Engineer: The site is rich in aromatic rings, with glutamates and glutamines among them. How does a nanobody cover that greasy surface and still satisfy the polar groups? The target is an HTH araC/xylS-type domain-containing protein from Sphingobacteriaceae.

Target sequence: MEDISTYVGMTRGNLYKKLKALTAKSPVEFIRYIRLQRASQLLQQKKMYINEVAYMVGFQDVNYFRKCFKEEFGFNPTEFAKQFNN

Starting nanobody, numbered sequentially: QVQLQESGGGLVQPGGSLRLSCAASGSTFPILFMGWYRQAPGKQREPVAISFQDGKTLYAEPVKGRFTISRDNAQNKVYLQMNSLKPEDTAVYYCWLRSFGPFGPSWGQGTQVTVSS

Predicted structure:
Amino acid sequence: MEDISTYVGMTRGNLYKKLKALTAKSPVEFIRYIRLQRASQLLQQKKMYINEVAYMVGFQDVNYFRKCFKEEFGFNPTEFAKQFNN
Amino acid sequence: QVQLQESGGGLVQPGGSLRLSCAASGSTFPILFMGWYRQAPGKQREPVAISFQDGKTLYAEPVKGRFTISRDNAQNKVYLQMNSLKPEDTAVYYCWLRSFGPFGPSWGQGTQVTVSS
Repeated sequence: MEDISTYVGMTRGNLYKKLKALTAKSPVEFIRYIRLQRASQLLQQKKMYINEVAYMVGFQDVNYFRKCFKEEFGFNPTEFAKQFNN
Repeated sequence: QVQLQESGGGLVQPGGSLRLSCAASGSTFPILFMGWYRQAPGKQREPVAISFQDGKTLYAEPVKGRFTISRDNAQNKVYLQMNSLKPEDTAVYYCWLRSFGPFGPSWGQGTQVTVSS
């Protein structure tokens, strides 16, 4: 929460209000968004199997994870990871 | 809500260059990713290049070394310098962005790039 507020340049109180309203309107989509951001961080930092990352962040279906990841980041998880892990 | 204004498309010969520009306005949340997709006739829309707010960039393999994405965070603009253009680069190029949050992406209307031999 604090790291996100610094990254986006909002006060902590303003960020909390916006996240609370967002969660109330789309809790499933917000949770999925958070899981995808965590997956992105893992893939940028470590060489890992895609299915392991998907399960670690809370997806139960790796194919669905790949679809959602590509929709969020533009590239499938394998292509994404390659550009950060050589 | 978010409005994307593209420019810079056109007709160019193989080996030539074009520079695409896109400006975003109306975003309530900070814009995290800006970039470009393209769609060639009869094909699915595919990513070309993405610029992250922190300066990281991703490129599709066919364009690496030829295309350069850049971003002006203060003006919410993204640019695509396309060099050494080939006929297979012919497509409608769409500006694309994602803001912070679980919202869907925003798309421009597209700008045609035609590379004819």

Analyst: All structures and effects here come from a structural model and remain unverified by measurement. Each design is compared with the running best, initially this nanobody.

Engineer: What does F52L+L58N do in CDR2?

Analyst: It is predicted to diminish binding. Binder F52 originally meets target F80, while binder L58 lies against target F75, F80, Q83 and F84. The variant has no reliable placement. A smaller side chain and a polar one may cover those rings poorly.

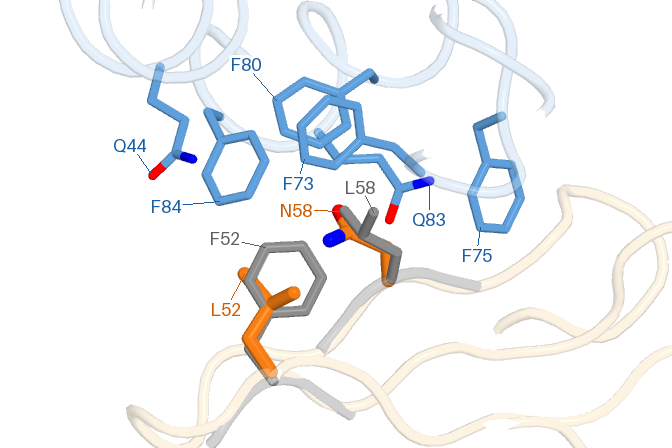
F52L+L58N laid onto the earlier pose near target F75, F80 and F84, with old side chains gray, new ones orange and target residues blue. These views use one predicted model apiece and draw its polar contacts as dashes; the text follows the consensus of the predictions, so the two can differ.

Engineer: And L58F+Y59D, also in CDR2?

Analyst: Predicted binding diminishes, and the pose becomes uncertain. Phenylalanine may crowd the leucine's spot, while aspartate adds charge where binder Y59's backbone hydrogen-bonds to target Q83. Either could be responsible.

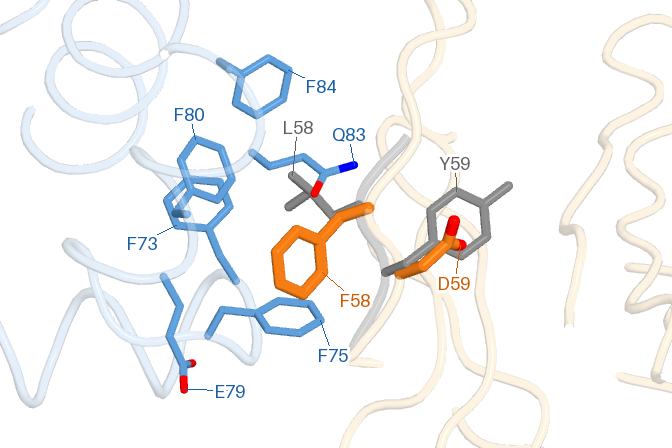
L58F+Y59D near target F75, F80, Q83 and F84.

Engineer: What about Y59S+R98Y, which reaches into CDR3?

Analyst: That pair is predicted to diminish binding. Binder R98 forms a salt bridge with target E72 and hydrogen-bonds to the backbone of target E71 and E72. Tyrosine cannot supply that charge, though no dependable pose shows what either replacement does.

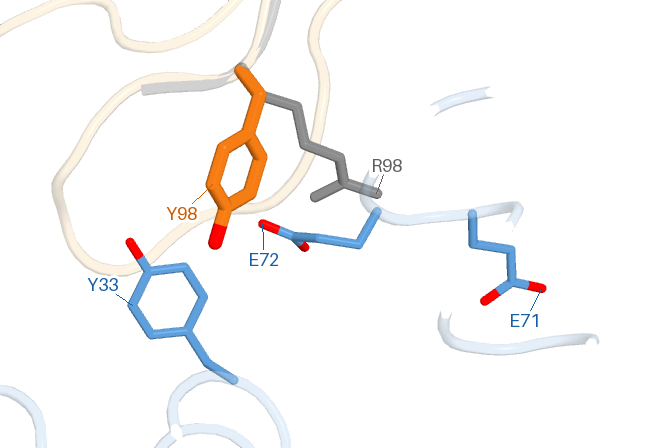
R98Y laid onto the earlier pose beside target Y33, E71 and E72.

Engineer: F100P, in CDR3?

Analyst: The model predicts diminished binding. Binder F100 rests against target L15 and L19. Proline shortens that hydrophobic reach and constrains the backbone, but its placement is unresolved.

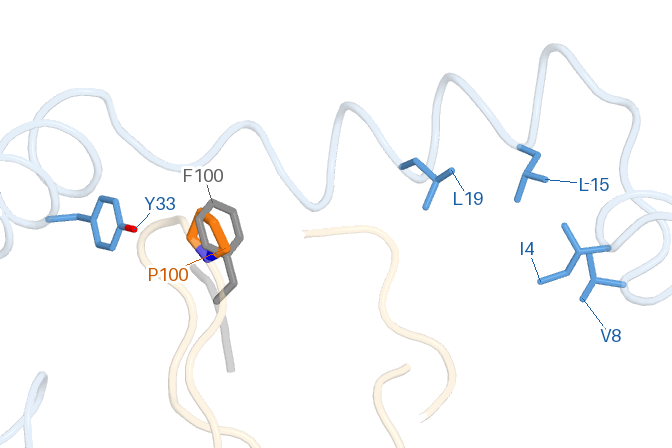
F100P near target L15, L19 and Y33.

Engineer: How does R98N fare alone?

Analyst: It is expected to diminish binding, with no trustworthy pose. Short, neutral asparagine cannot reproduce the salt bridge to target E72, which suggests arginine's charge and reach matter.

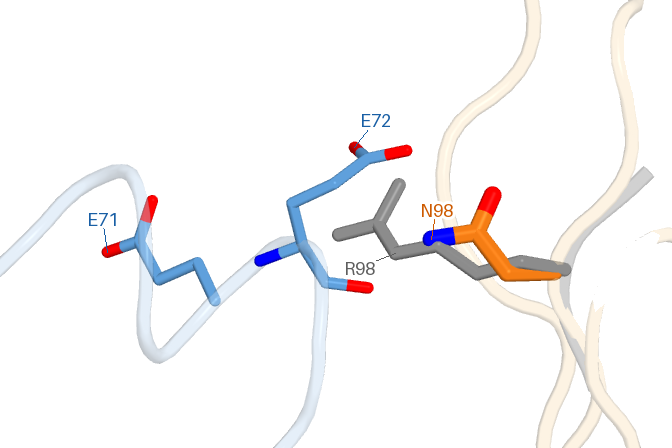
R98N laid onto the earlier pose beside target E71 and E72.

Engineer: And Y59L alone?

Analyst: Binding is predicted to diminish, and the complex is poorly defined. The original bond to target Q83 uses the binder's backbone, which leucine retains, so the contacts don't explain this.

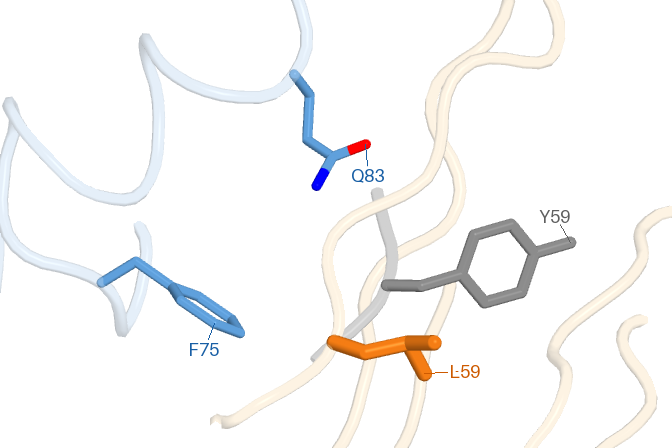
Y59L near target F75 and Q83.

Engineer: What does L58V+P102S give, across CDR2 and CDR3?

Analyst: A large predicted boost in binding, making it the running best. Binder V58 keeps leucine's partners, while S102 gives up proline's contacts with target F30 and Y33. Binder L32, F33 and I50 gain contacts with target Y33, E72 and F73, respectively, although some others go, including binder K56's hydrogen bond to target Q44. Compact valine or a freer CDR3 may let the interface reseat.

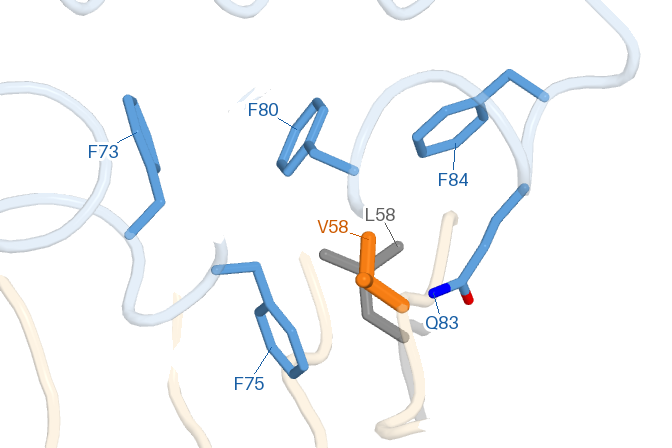
L58V against target F75, F80, Q83 and F84.

Engineer: On that background, Y59V+F103R?

Analyst: It is predicted to diminish binding sharply. Binder V59 keeps the backbone bond to target Q83. In CDR3, binder F103 lies along target L22, K25 and S26, whereas arginine touches target A24 and bonds to its backbone. Binder I50 also leaves target F73. The new polar contacts may not repay the lost packing.

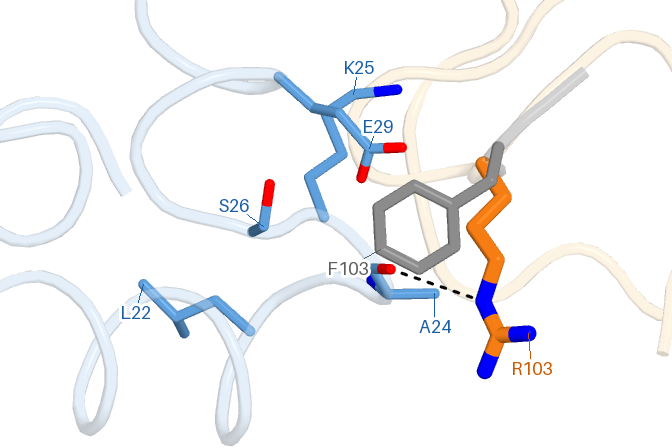
F103R near target L22, A24, K25 and S26.

Engineer: What about V58L+P105L?

Analyst: Predicted binding is essentially unchanged, so the running best stands. Binder L58 has valine's partners. In CDR3, L105 reaches target E72 where proline had no stable contact, but binder F100 loses target Y33 and binder F103 loses target L22. Gains and losses may cancel.

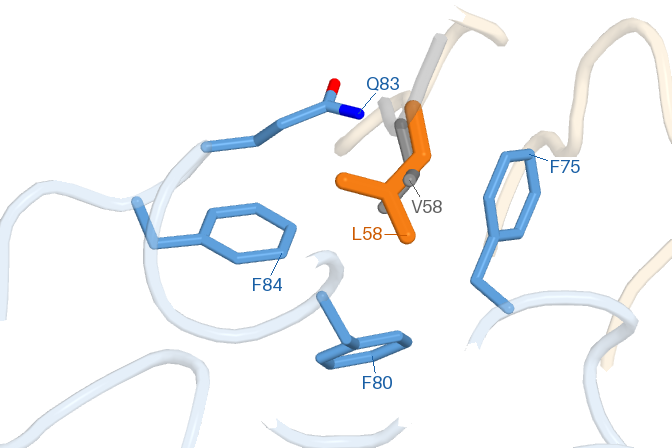
V58L against target F75, F80, Q83 and F84.

Engineer: Do K56R+F103Y, both conservative mutations, change much?

Analyst: They are predicted to diminish binding greatly, leaving no credible pose. Binder K56 in CDR2 leans on target F84, and binder F103 on target L22. A broader charged tip or an added hydroxyl might fit badly.

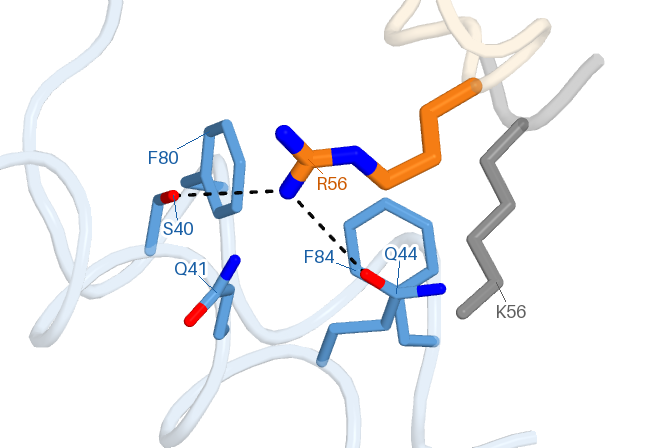
K56R near target Q44, F80 and F84.

Engineer: I50A+W96P, in CDR2 and CDR3?

Analyst: Expected binding diminishes steeply. Binder I50 covers target F73 and F75, and binder W96 also meets target F73. The variant's position is uncertain, but both mutations remove hydrophobic bulk, and proline could distort the base of CDR3.

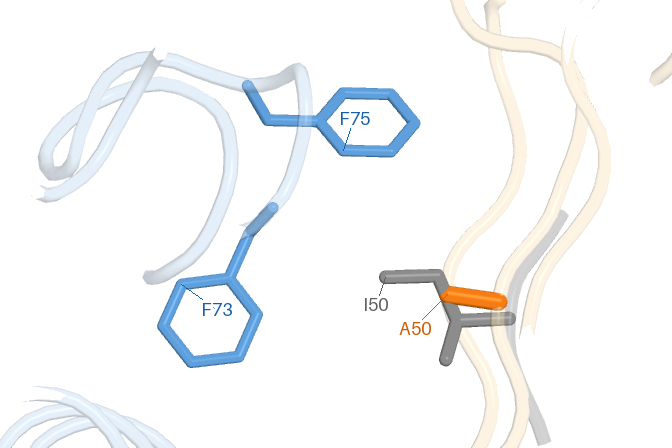
I50A near target F73 and F75.

Engineer: What does D54N do in CDR2?

Analyst: It is predicted to boost binding and becomes the running best. Binder D54 only grazes target Q44, whereas asparagine hydrogen-bonds to it, and binder K56 gains a bond to that residue's backbone. A neutral amide can both donate and accept hydrogen bonds, which plausibly suits glutamine better.

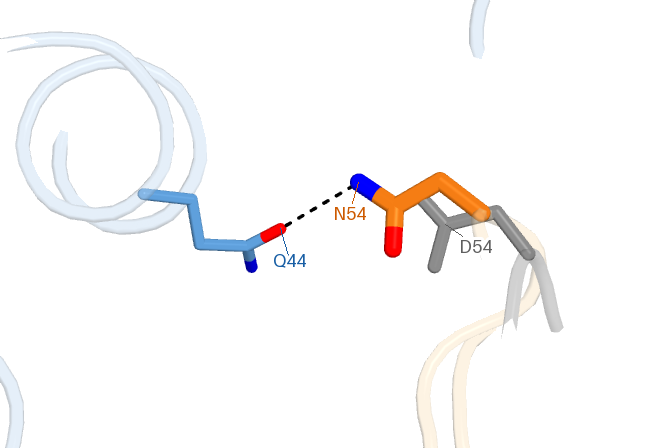
D54N beside target Q44.

Engineer: And F33M+R98H, in CDR1 and CDR3?

Analyst: The prediction is greatly diminished binding. Binder M33 still touches target F73, but without an aromatic ring. Binder H98 hydrogen-bonds to target E72, giving up arginine's salt bridge and its contact with target Y33. Binder F29 and P30 lose contacts too, so the disturbance seems to spread along CDR1.

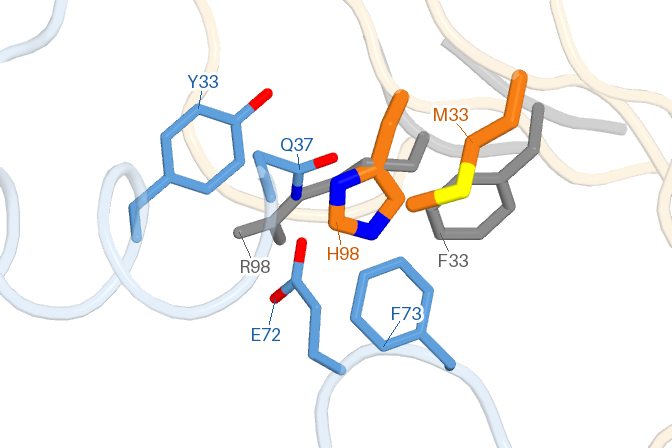
F33M+R98H near target Y33, E72 and F73.

Engineer: What about V58L by itself?

Analyst: It is predicted to diminish binding severely. Valine sits against target F75, F80, Q83 and F84, while leucine yields no convincing pose. This isolates a preference for valine in the present background. Leucine is tolerated in the earlier design with P105L and D54, so the preference appears to depend on context.

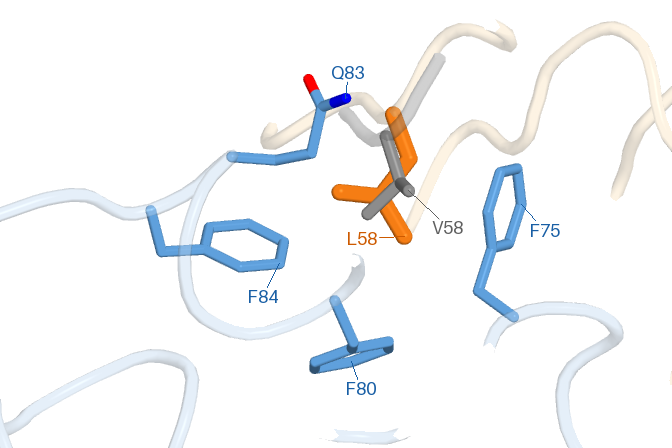
V58L near target F75, F80, Q83 and F84.

Engineer: F29G+F33R, both in CDR1?

Analyst: Predicted binding diminishes by a wide margin. Glycine drops binder F29's contacts with target M10 and K18. Binder R33 still touches target F73, adding a salt bridge to target E72 and hydrogen bonds to its backbone and to target Q37. Yet binder I50 and W96 both leave target F73, and that lost packing probably outweighs the polar gains.

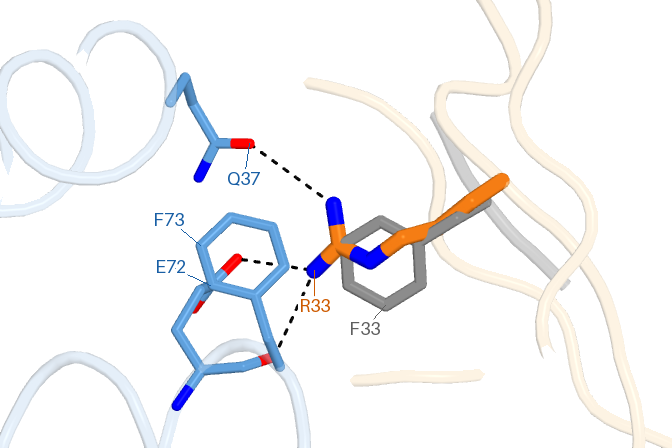
F33R near target Q37, E72 and F73.

Engineer: And S99L+F100P, in CDR3?

Analyst: Together they are predicted to boost binding, giving a new running best. Binder position 99 only brushes target Y33, before and after. Binder F100 by now touches target V8, M10, L15, K18 and Y33, whereas proline settles against target L22, F30 and Y33. Binder T28 and R98 gain backbone-mediated bonds to target K18 and E71, respectively, while binder F103 loses target L22 and S26.

F100P alone is unfavorable in the starting nanobody. Here proline may fill the spot by target F30 and Y33 that binder P102 vacated, though S99L's share cannot be separated.

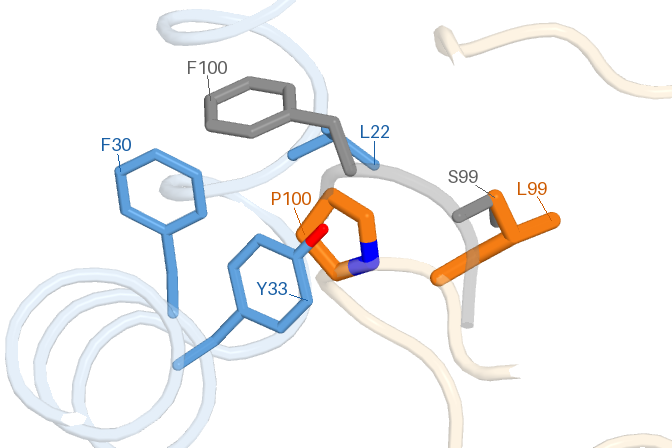
S99L+F100P near target L22, F30 and Y33, with the old binder laid onto the new pose.

Engineer: Which design is best overall?

Analyst: That one, carrying D54N+L58V+S99L+F100P+P102S. It is predicted to bind far better than the start, with a confidently modelled interface.

Final sequence: QVQLQESGGGLVQPGGSLRLSCAASGSTFPILFMGWYRQAPGKQREPVAISFQNGKTVYAEPVKGRFTISRDNAQNKVYLQMNSLKPEDTAVYYCWLRLPGSFGPSWGQGTQVTVSS

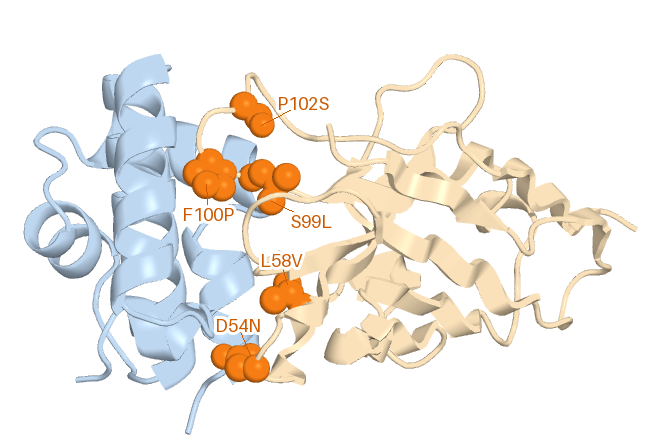
The final complex, with the target pale blue, the binder pale orange and side chains that differ from the start as orange spheres.

Engineer: So what does this target want from a binder?

Analyst: The predictions favor hydrophobic cover for target F73, F75, F80 and F84, supplied by binder F33, I50, F52, W96 and a compact V58. They favor binder R98's long, positive side chain at target E72, a neutral amide at binder 54 for target Q44, and binder Y59 with its backbone bond to target Q83. Binder F29 meets target K18, and P100 suits target L22, F30 and Y33 when accompanied by binder L99 and S102.

They argue against stripping bulk from the aromatic patch, replacing binder R98, or trading packing for extra polar bonds. Several of these preferences rest on paired mutations, and positions 58 and 100 show that a mutation's predicted value can change with the rest of the binder.